Researcher: This site mixes oily side chains with lysines and exposed backbone, so a binder must cover nonpolar surface without stranding polar groups. The target is a nuclear transport factor 2 family protein from Pedobacter, and the design is a 77-residue minibinder.

Target: MTPNEQLINKFYTAFAHSDFKTMQESYADDAIFNDPVFGNLNADQVRAMWQMLISRGKDLKIEFGQIEQQDEEKVTAIWKASYLFTATGKKVINNVKSSFEIKEGKITNQTDEFDFKKWAKQAFGFGGWLLGGTRNFKEKVGEQARKNLMGFMKKISQP

Starting design: SVYDEMMRILRSNLSDDEKVRRVKELLRRKVSDPEEVKKLFNIFLKSPNQSIAWNAFVALILYYDELMYELRRRAAQ

How do the two meet?

Modeller: Every structure and outcome here comes from prediction, with no laboratory measurement. Residues I number 85 or higher are the target's, and the rest are the binder's. On binder helix 3, F41 lies against L131 and F137, and L45 against N136. Along helix 4, Q50 hydrogen-bonds to Q144 and the K140 backbone, W54 and I61 touch F124, and D65 forms a salt bridge with K90. Each step is compared with the parent sequence, the best design so far, and only an improvement is carried forward.

Researcher: What do A53P and W54L do together?

Modeller: They are predicted to weaken binding. Proline rests against K140, which alanine only grazes. Leucine keeps the tryptophan's contacts with F124 and Q144 but misses K140 and V141, and Q50 loses its hydrogen bonds. Either the smaller side chain or proline's strain on the helix could be responsible.

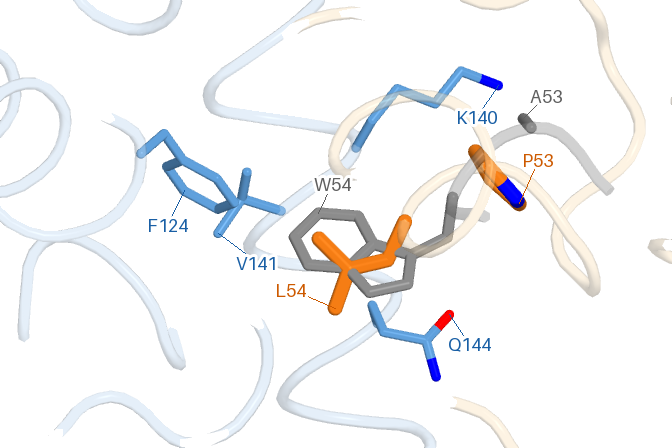
W54L and A53P near target F124, K140, V141 and Q144, with old side chains gray, new ones orange and target residues blue. The close-ups each come from a single predicted structure, whose polar contacts are dashed; the text follows the consensus of the predictions, so the two can differ.

Researcher: What about L62Y with R72K?

Modeller: Predicted affinity is about the same. Tyrosine keeps the leucine's contact with T88 and adds hydrogen bonds to the backbone of A87 and T88, while lysine touches F126 as arginine does. The new bonds may merely replace those this target loop makes with water.

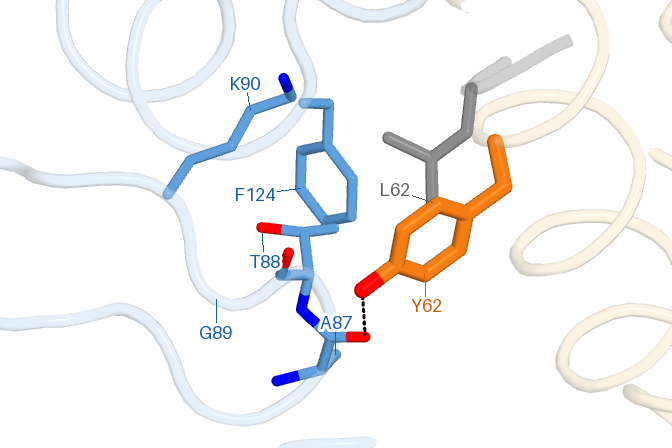
L62Y beside target A87 and T88.

Researcher: And F41L, A53E and W54Y?

Modeller: The modelled interface deteriorates. L41 keeps L131 but loses F137, and Y54 loses K140, which E53 now touches. Q50 again gives up its hydrogen bonds. Smaller side chains at 41 and 54 may cover the target less well, though the glutamate could also contribute.

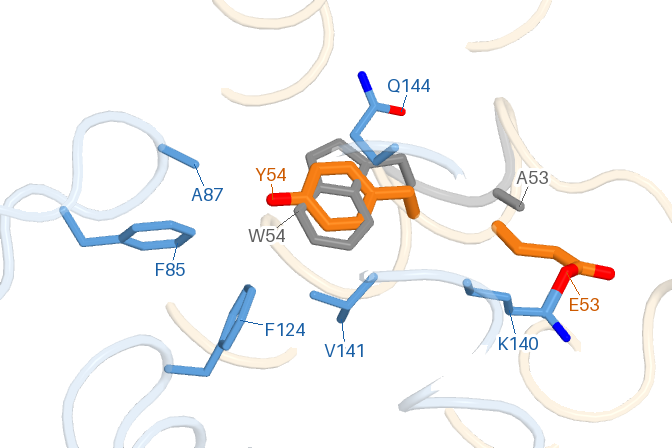
W54Y and A53E near target F124, K140, V141 and Q144.

Researcher: What does F57L do alone?

Modeller: It is predicted to strengthen binding. On helix 4, phenylalanine touches only K140, whereas leucine reaches F137 as well. The compact, branched side chain probably fits against this target helix more easily than a rigid ring. F57L enters the parent sequence.

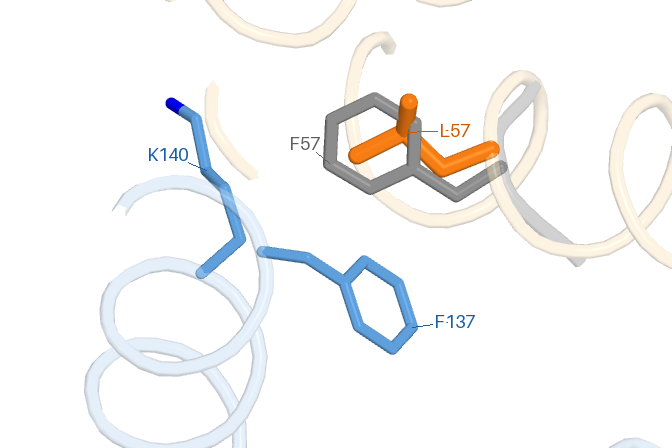
F57L beside target F137 and K140.

Researcher: How do F41I, L45S and W54Q fare?

Modeller: Predicted affinity falls sharply, and the binder cannot be placed reliably, so its new contacts are unknown. In the parent sequence, these positions cover L131, F137, F124 and V141. Making two of them polar plausibly removes much of the benefit of hiding that oily surface from water.

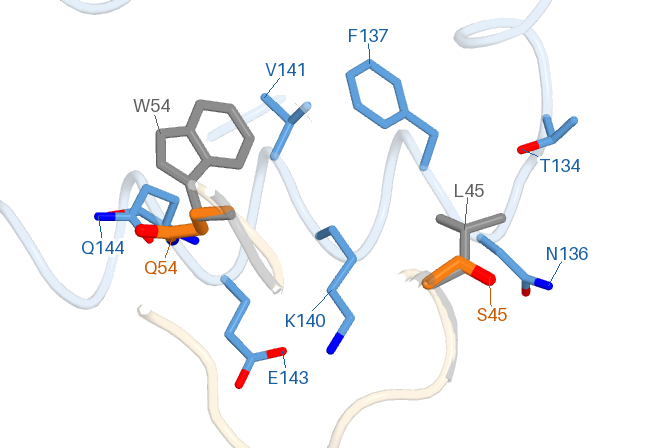
W54Q and L45S laid onto the parent sequence's pose, near target N136, F137, V141 and Q144.

Researcher: Suppose the replacements are K38R and W54F.

Modeller: That variant is expected to be a weaker binder. On helix 3, K38 only brushes L131, and arginine finds no lasting partner. F54 keeps V141 and Q144 but loses F124, suggesting that a single ring spans this patch less well than tryptophan's fused pair.

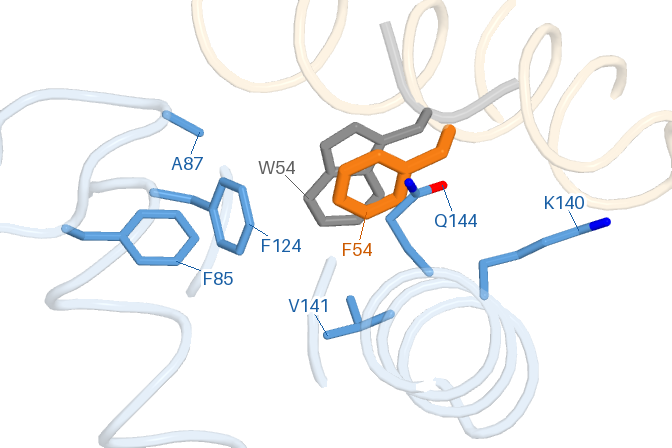
W54F near target F124, V141 and Q144.

Researcher: And W54F paired with F41M?

Modeller: The pair is expected to reduce affinity greatly. Here F54 retains the tryptophan's partners, but M41 loses F137, Q50 loses its bond to Q144, and Y64 leaves L131. Since the previous step also contains W54F, the steeper fall hints that the ring at 41 matters.

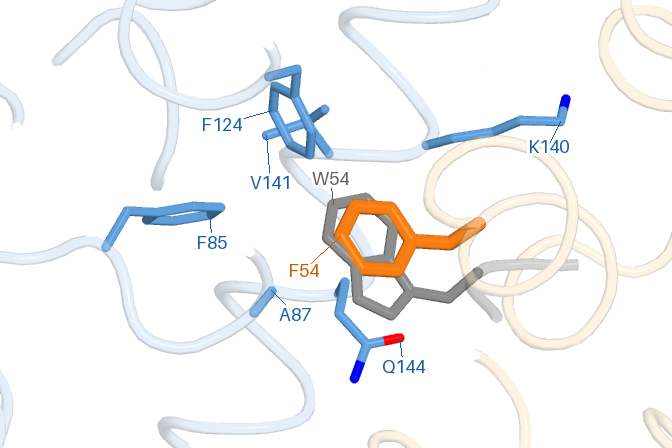
W54F with target F85, F124, V141 and Q144.

Researcher: What happens with S51A and L57F?

Modeller: Predicted affinity falls. Alanine, like serine, scarcely reaches K147. The restored phenylalanine touches F137 but not K140, and D65 loses its hydrogen bonds to the F126 and G127 backbone. This agrees with the earlier preference for leucine, although S51A is not isolated.

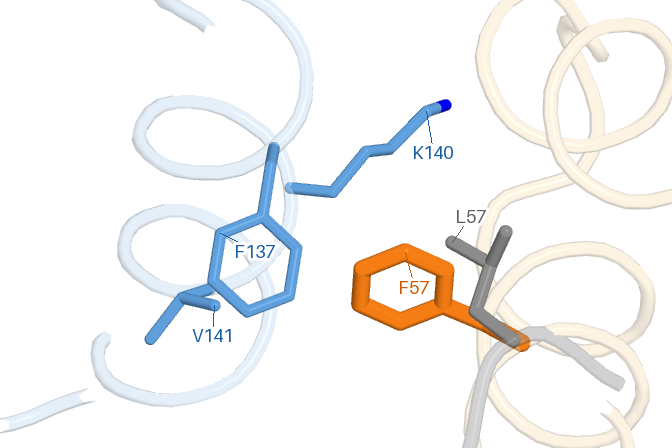
L57F near target F137, K140 and V141.

Researcher: What about S47E, in the loop before helix 4?

Modeller: The modelled interface is essentially unchanged. Position 47 hydrogen-bonds to K140 through its backbone, which glutamate can do as well as serine. W54 gains contact with K140, without evident benefit.

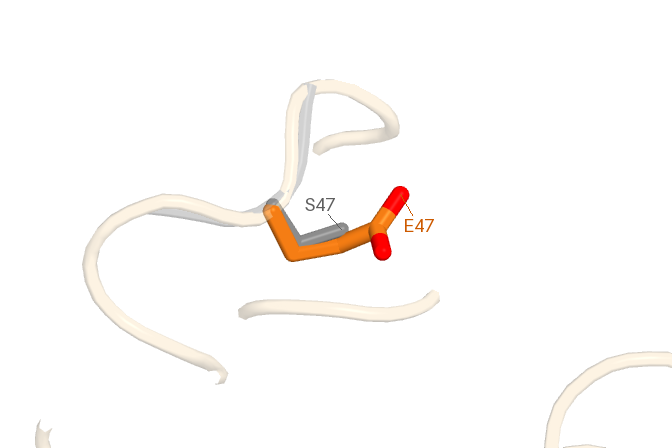
S47E, with no target residue close enough to draw.

Researcher: And R72M?

Modeller: Predicted affinity holds steady. Neither side chain keeps a contact with the target from this end of helix 4, so the charge seems to matter little here.

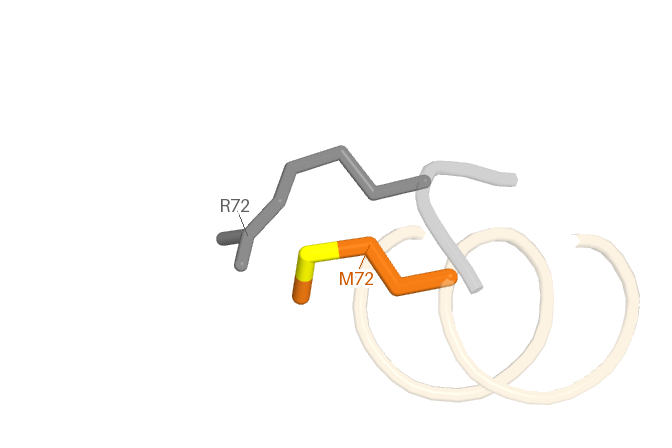
R72M, with no target residue within drawing range.

Researcher: Take L45F, S51T and D65E together.

Modeller: They are predicted to weaken binding. F45 adds contact and a backbone hydrogen bond with K140, T51 bonds to K147, and E65 gains a salt bridge with K90 while losing the bond to G127. Meanwhile F41 leaves F137, and S47 loses its bond to K140. The new interactions may come at the expense of better ones.

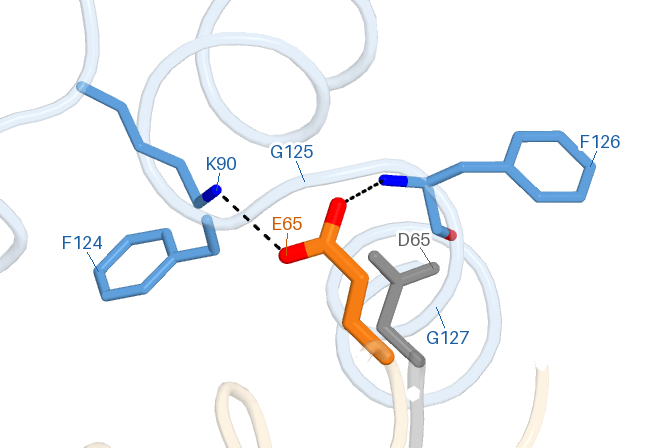
D65E near target K90, F126 and G127.

Researcher: What follows from L45M and I61K?

Modeller: The modelled interface deteriorates badly. Methionine keeps the leucine's partners and adds G133. K61 bonds to the F124 backbone, but loses the isoleucine's contact with F137 and brings a positive charge close to K90. The binder shifts, and F41 and Y64 leave L131. Repulsion between the lysines is a plausible cause.

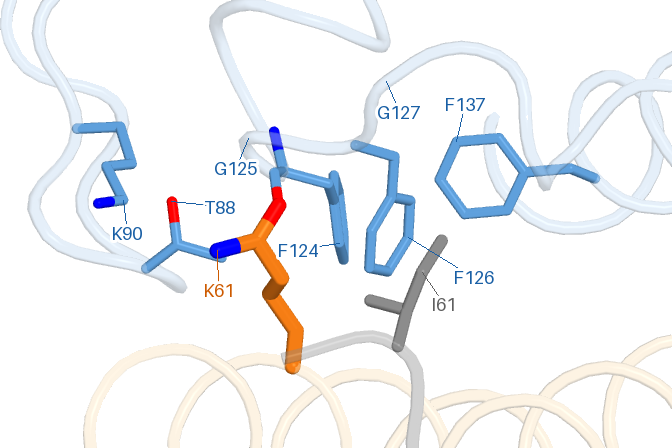
I61K near target K90, F124, F126 and F137.

Researcher: What does A53E do by itself?

Modeller: It is expected to reduce affinity substantially. In the parent sequence, alanine sits against K140. Glutamate holds no stable contact, and Q50 loses both its bond to the K140 backbone and its contact with E143. A nearby lysine does not guarantee a useful ion pair, and this spot appears to suit a small, neutral side chain.

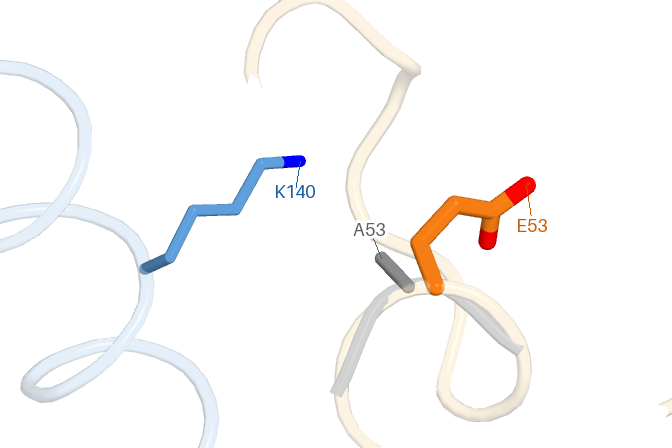
A53E beside target K140.

Researcher: How about L45I with S47V?

Modeller: Predicted binding is much the same. Isoleucine covers N136 and F137 as leucine does. V47 loses the backbone bond to K140, but Q50 gains a bond to that lysine, which may compensate.

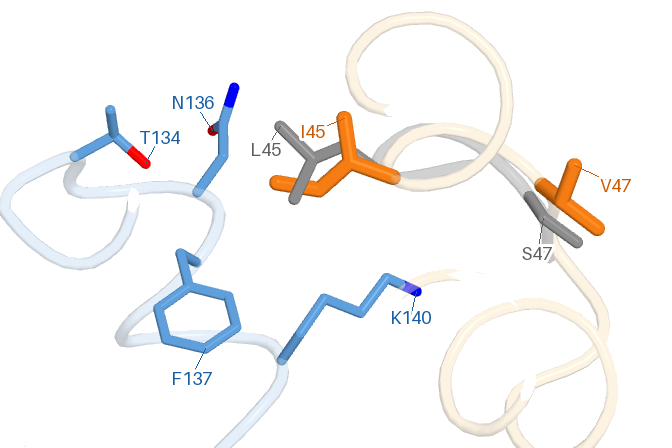
L45I and S47V near target N136, F137 and K140.

Researcher: And F41V, W54D and L57E?

Modeller: This is expected to be a far weaker binder, with no trustworthy placement from which to read contacts. The parent sequence's side chains cover L131, F137, F124 and V141. Shrinking one and turning the others into acids probably leaves that surface poorly matched, since carboxylates are costly to pull out of water.

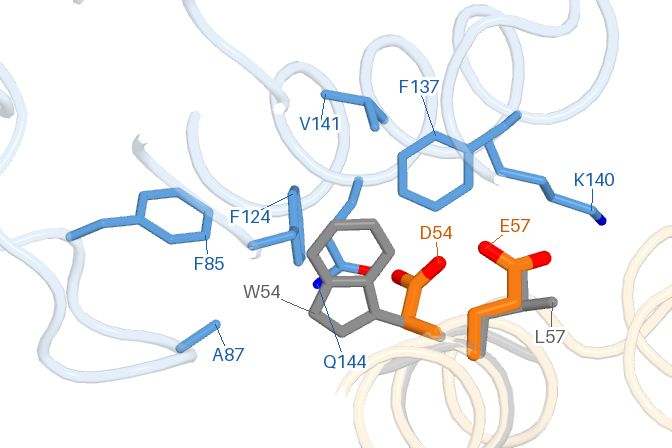
W54D and L57E laid onto the parent sequence's pose, near target F124, F137, K140 and V141.

Researcher: What do S47W and D65E do?

Modeller: Predicted affinity rises sharply. W47 keeps the backbone bond to K140. E65 gives up the bond to G127 but keeps the one to F126, and its longer side chain lies along K90 and forms a salt bridge. K38 and F41 gain L130 and W54 gains K140, though some contacts go, including that of F41 with F137. D65E also appears in an earlier, unfavorable combination, and neither replacement can be credited alone. Both join the parent sequence.

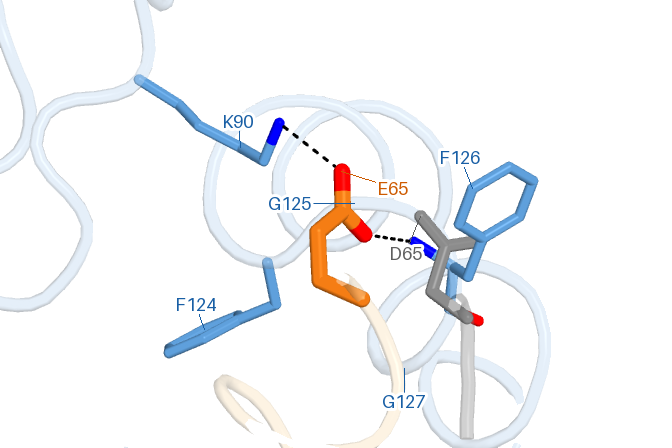
D65E with target K90, G125, F126 and G127.

Researcher: What about A53D and M68I?

Modeller: They are expected to reduce affinity. Farther along helix 4, I68 touches F126 as methionine does. D53 forms a salt bridge with K140 but also sits near the negative E143. Repulsion and the cost of shedding water may outweigh the pairing, consistent with the result for glutamate here.

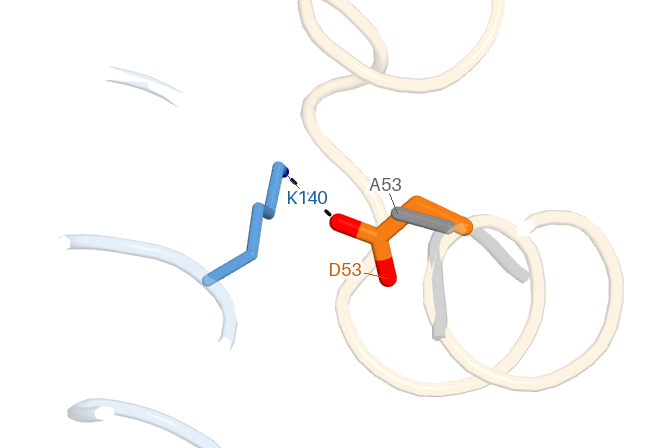
A53D beside target K140.

Researcher: And W47F with I61Y?

Modeller: Predicted affinity falls steeply. F47 keeps the backbone bond, and Y61 adds G128 to the isoleucine's contacts with F124, L131 and F137. However, K38 and F41 lose L130, and Y64 loses F126. The bulky tyrosine may displace its neighbors, though the change at 47 could matter too.

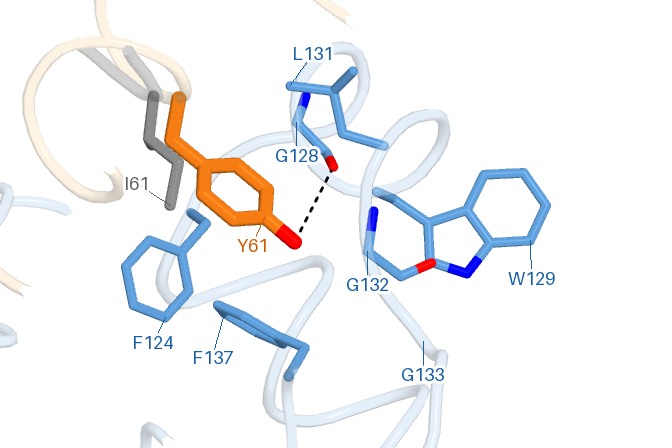
I61Y near target F124, G128, L131 and F137.

Researcher: How do I61S, E65D and R72M fare?

Modeller: The modelled interface improves. Serine gives up L131 and F137 but stays against F124 and hydrogen-bonds to its backbone. D65 retains the K90 salt bridge and the F126 backbone bond, and M72 reaches F126 where arginine has no steady partner. F41 gains G127, L45 gains L131 and W54 trades K140 for F85, while Y64 leaves L130. A smaller residue at 61 may let the helices settle differently, but the effects cannot be separated, and R72M alone is neutral in an earlier parent sequence. All three are kept.

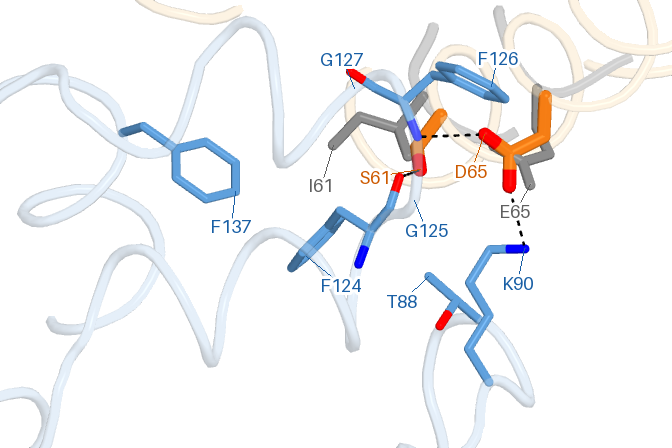
E65D and I61S near target K90, F124, F126 and F137.

Researcher: Which design ranks highest overall?

Modeller: That one. It differs from the start by S47W, F57L, I61S and R72M, with position 65 back at aspartate. Its interface is confidently modelled, and it is expected to be a much stronger binder than the starting design.

Final design: SVYDEMMRILRSNLSDDEKVRRVKELLRRKVSDPEEVKKLFNIFLKWPNQSIAWNALVALSLYYDELMYELMRRAAQ

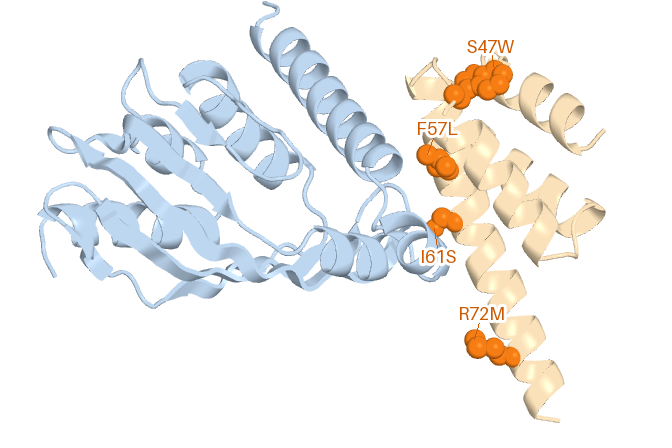
The whole final complex, with the target pale blue, the binder pale orange and side chains that differ from the start as orange spheres.

Researcher: So what does this target want from a binder?

Modeller: The predictions favor a nonpolar center: tryptophan at 54 across F85, F124 and V141, phenylalanine at 41 against L130 and L131, and leucine or isoleucine at 45 against F137. Leucine is preferred to phenylalanine at 57, the only gain traced to a single replacement.

Around that center, they favor Q50 bonding to Q144 and the K140 backbone, and an acid at 65 that reaches both K90 and the F126 backbone. In the best design, Y64, M68, Y69 and M72 gather around F126, and a small serine at 61 bonds to the F124 backbone. Tryptophan at 47 accompanies a large gain, though its backbone contact does not explain why.

The predictions argue against acids at 53, against lysine or tyrosine at 61, and against smaller or polar residues at 41 and 54, although the evidence at 41, 54 and 61 comes only from combined replacements. Added hydrogen bonds or salt bridges do not reliably help, so each should be weighed against the contacts it disturbs.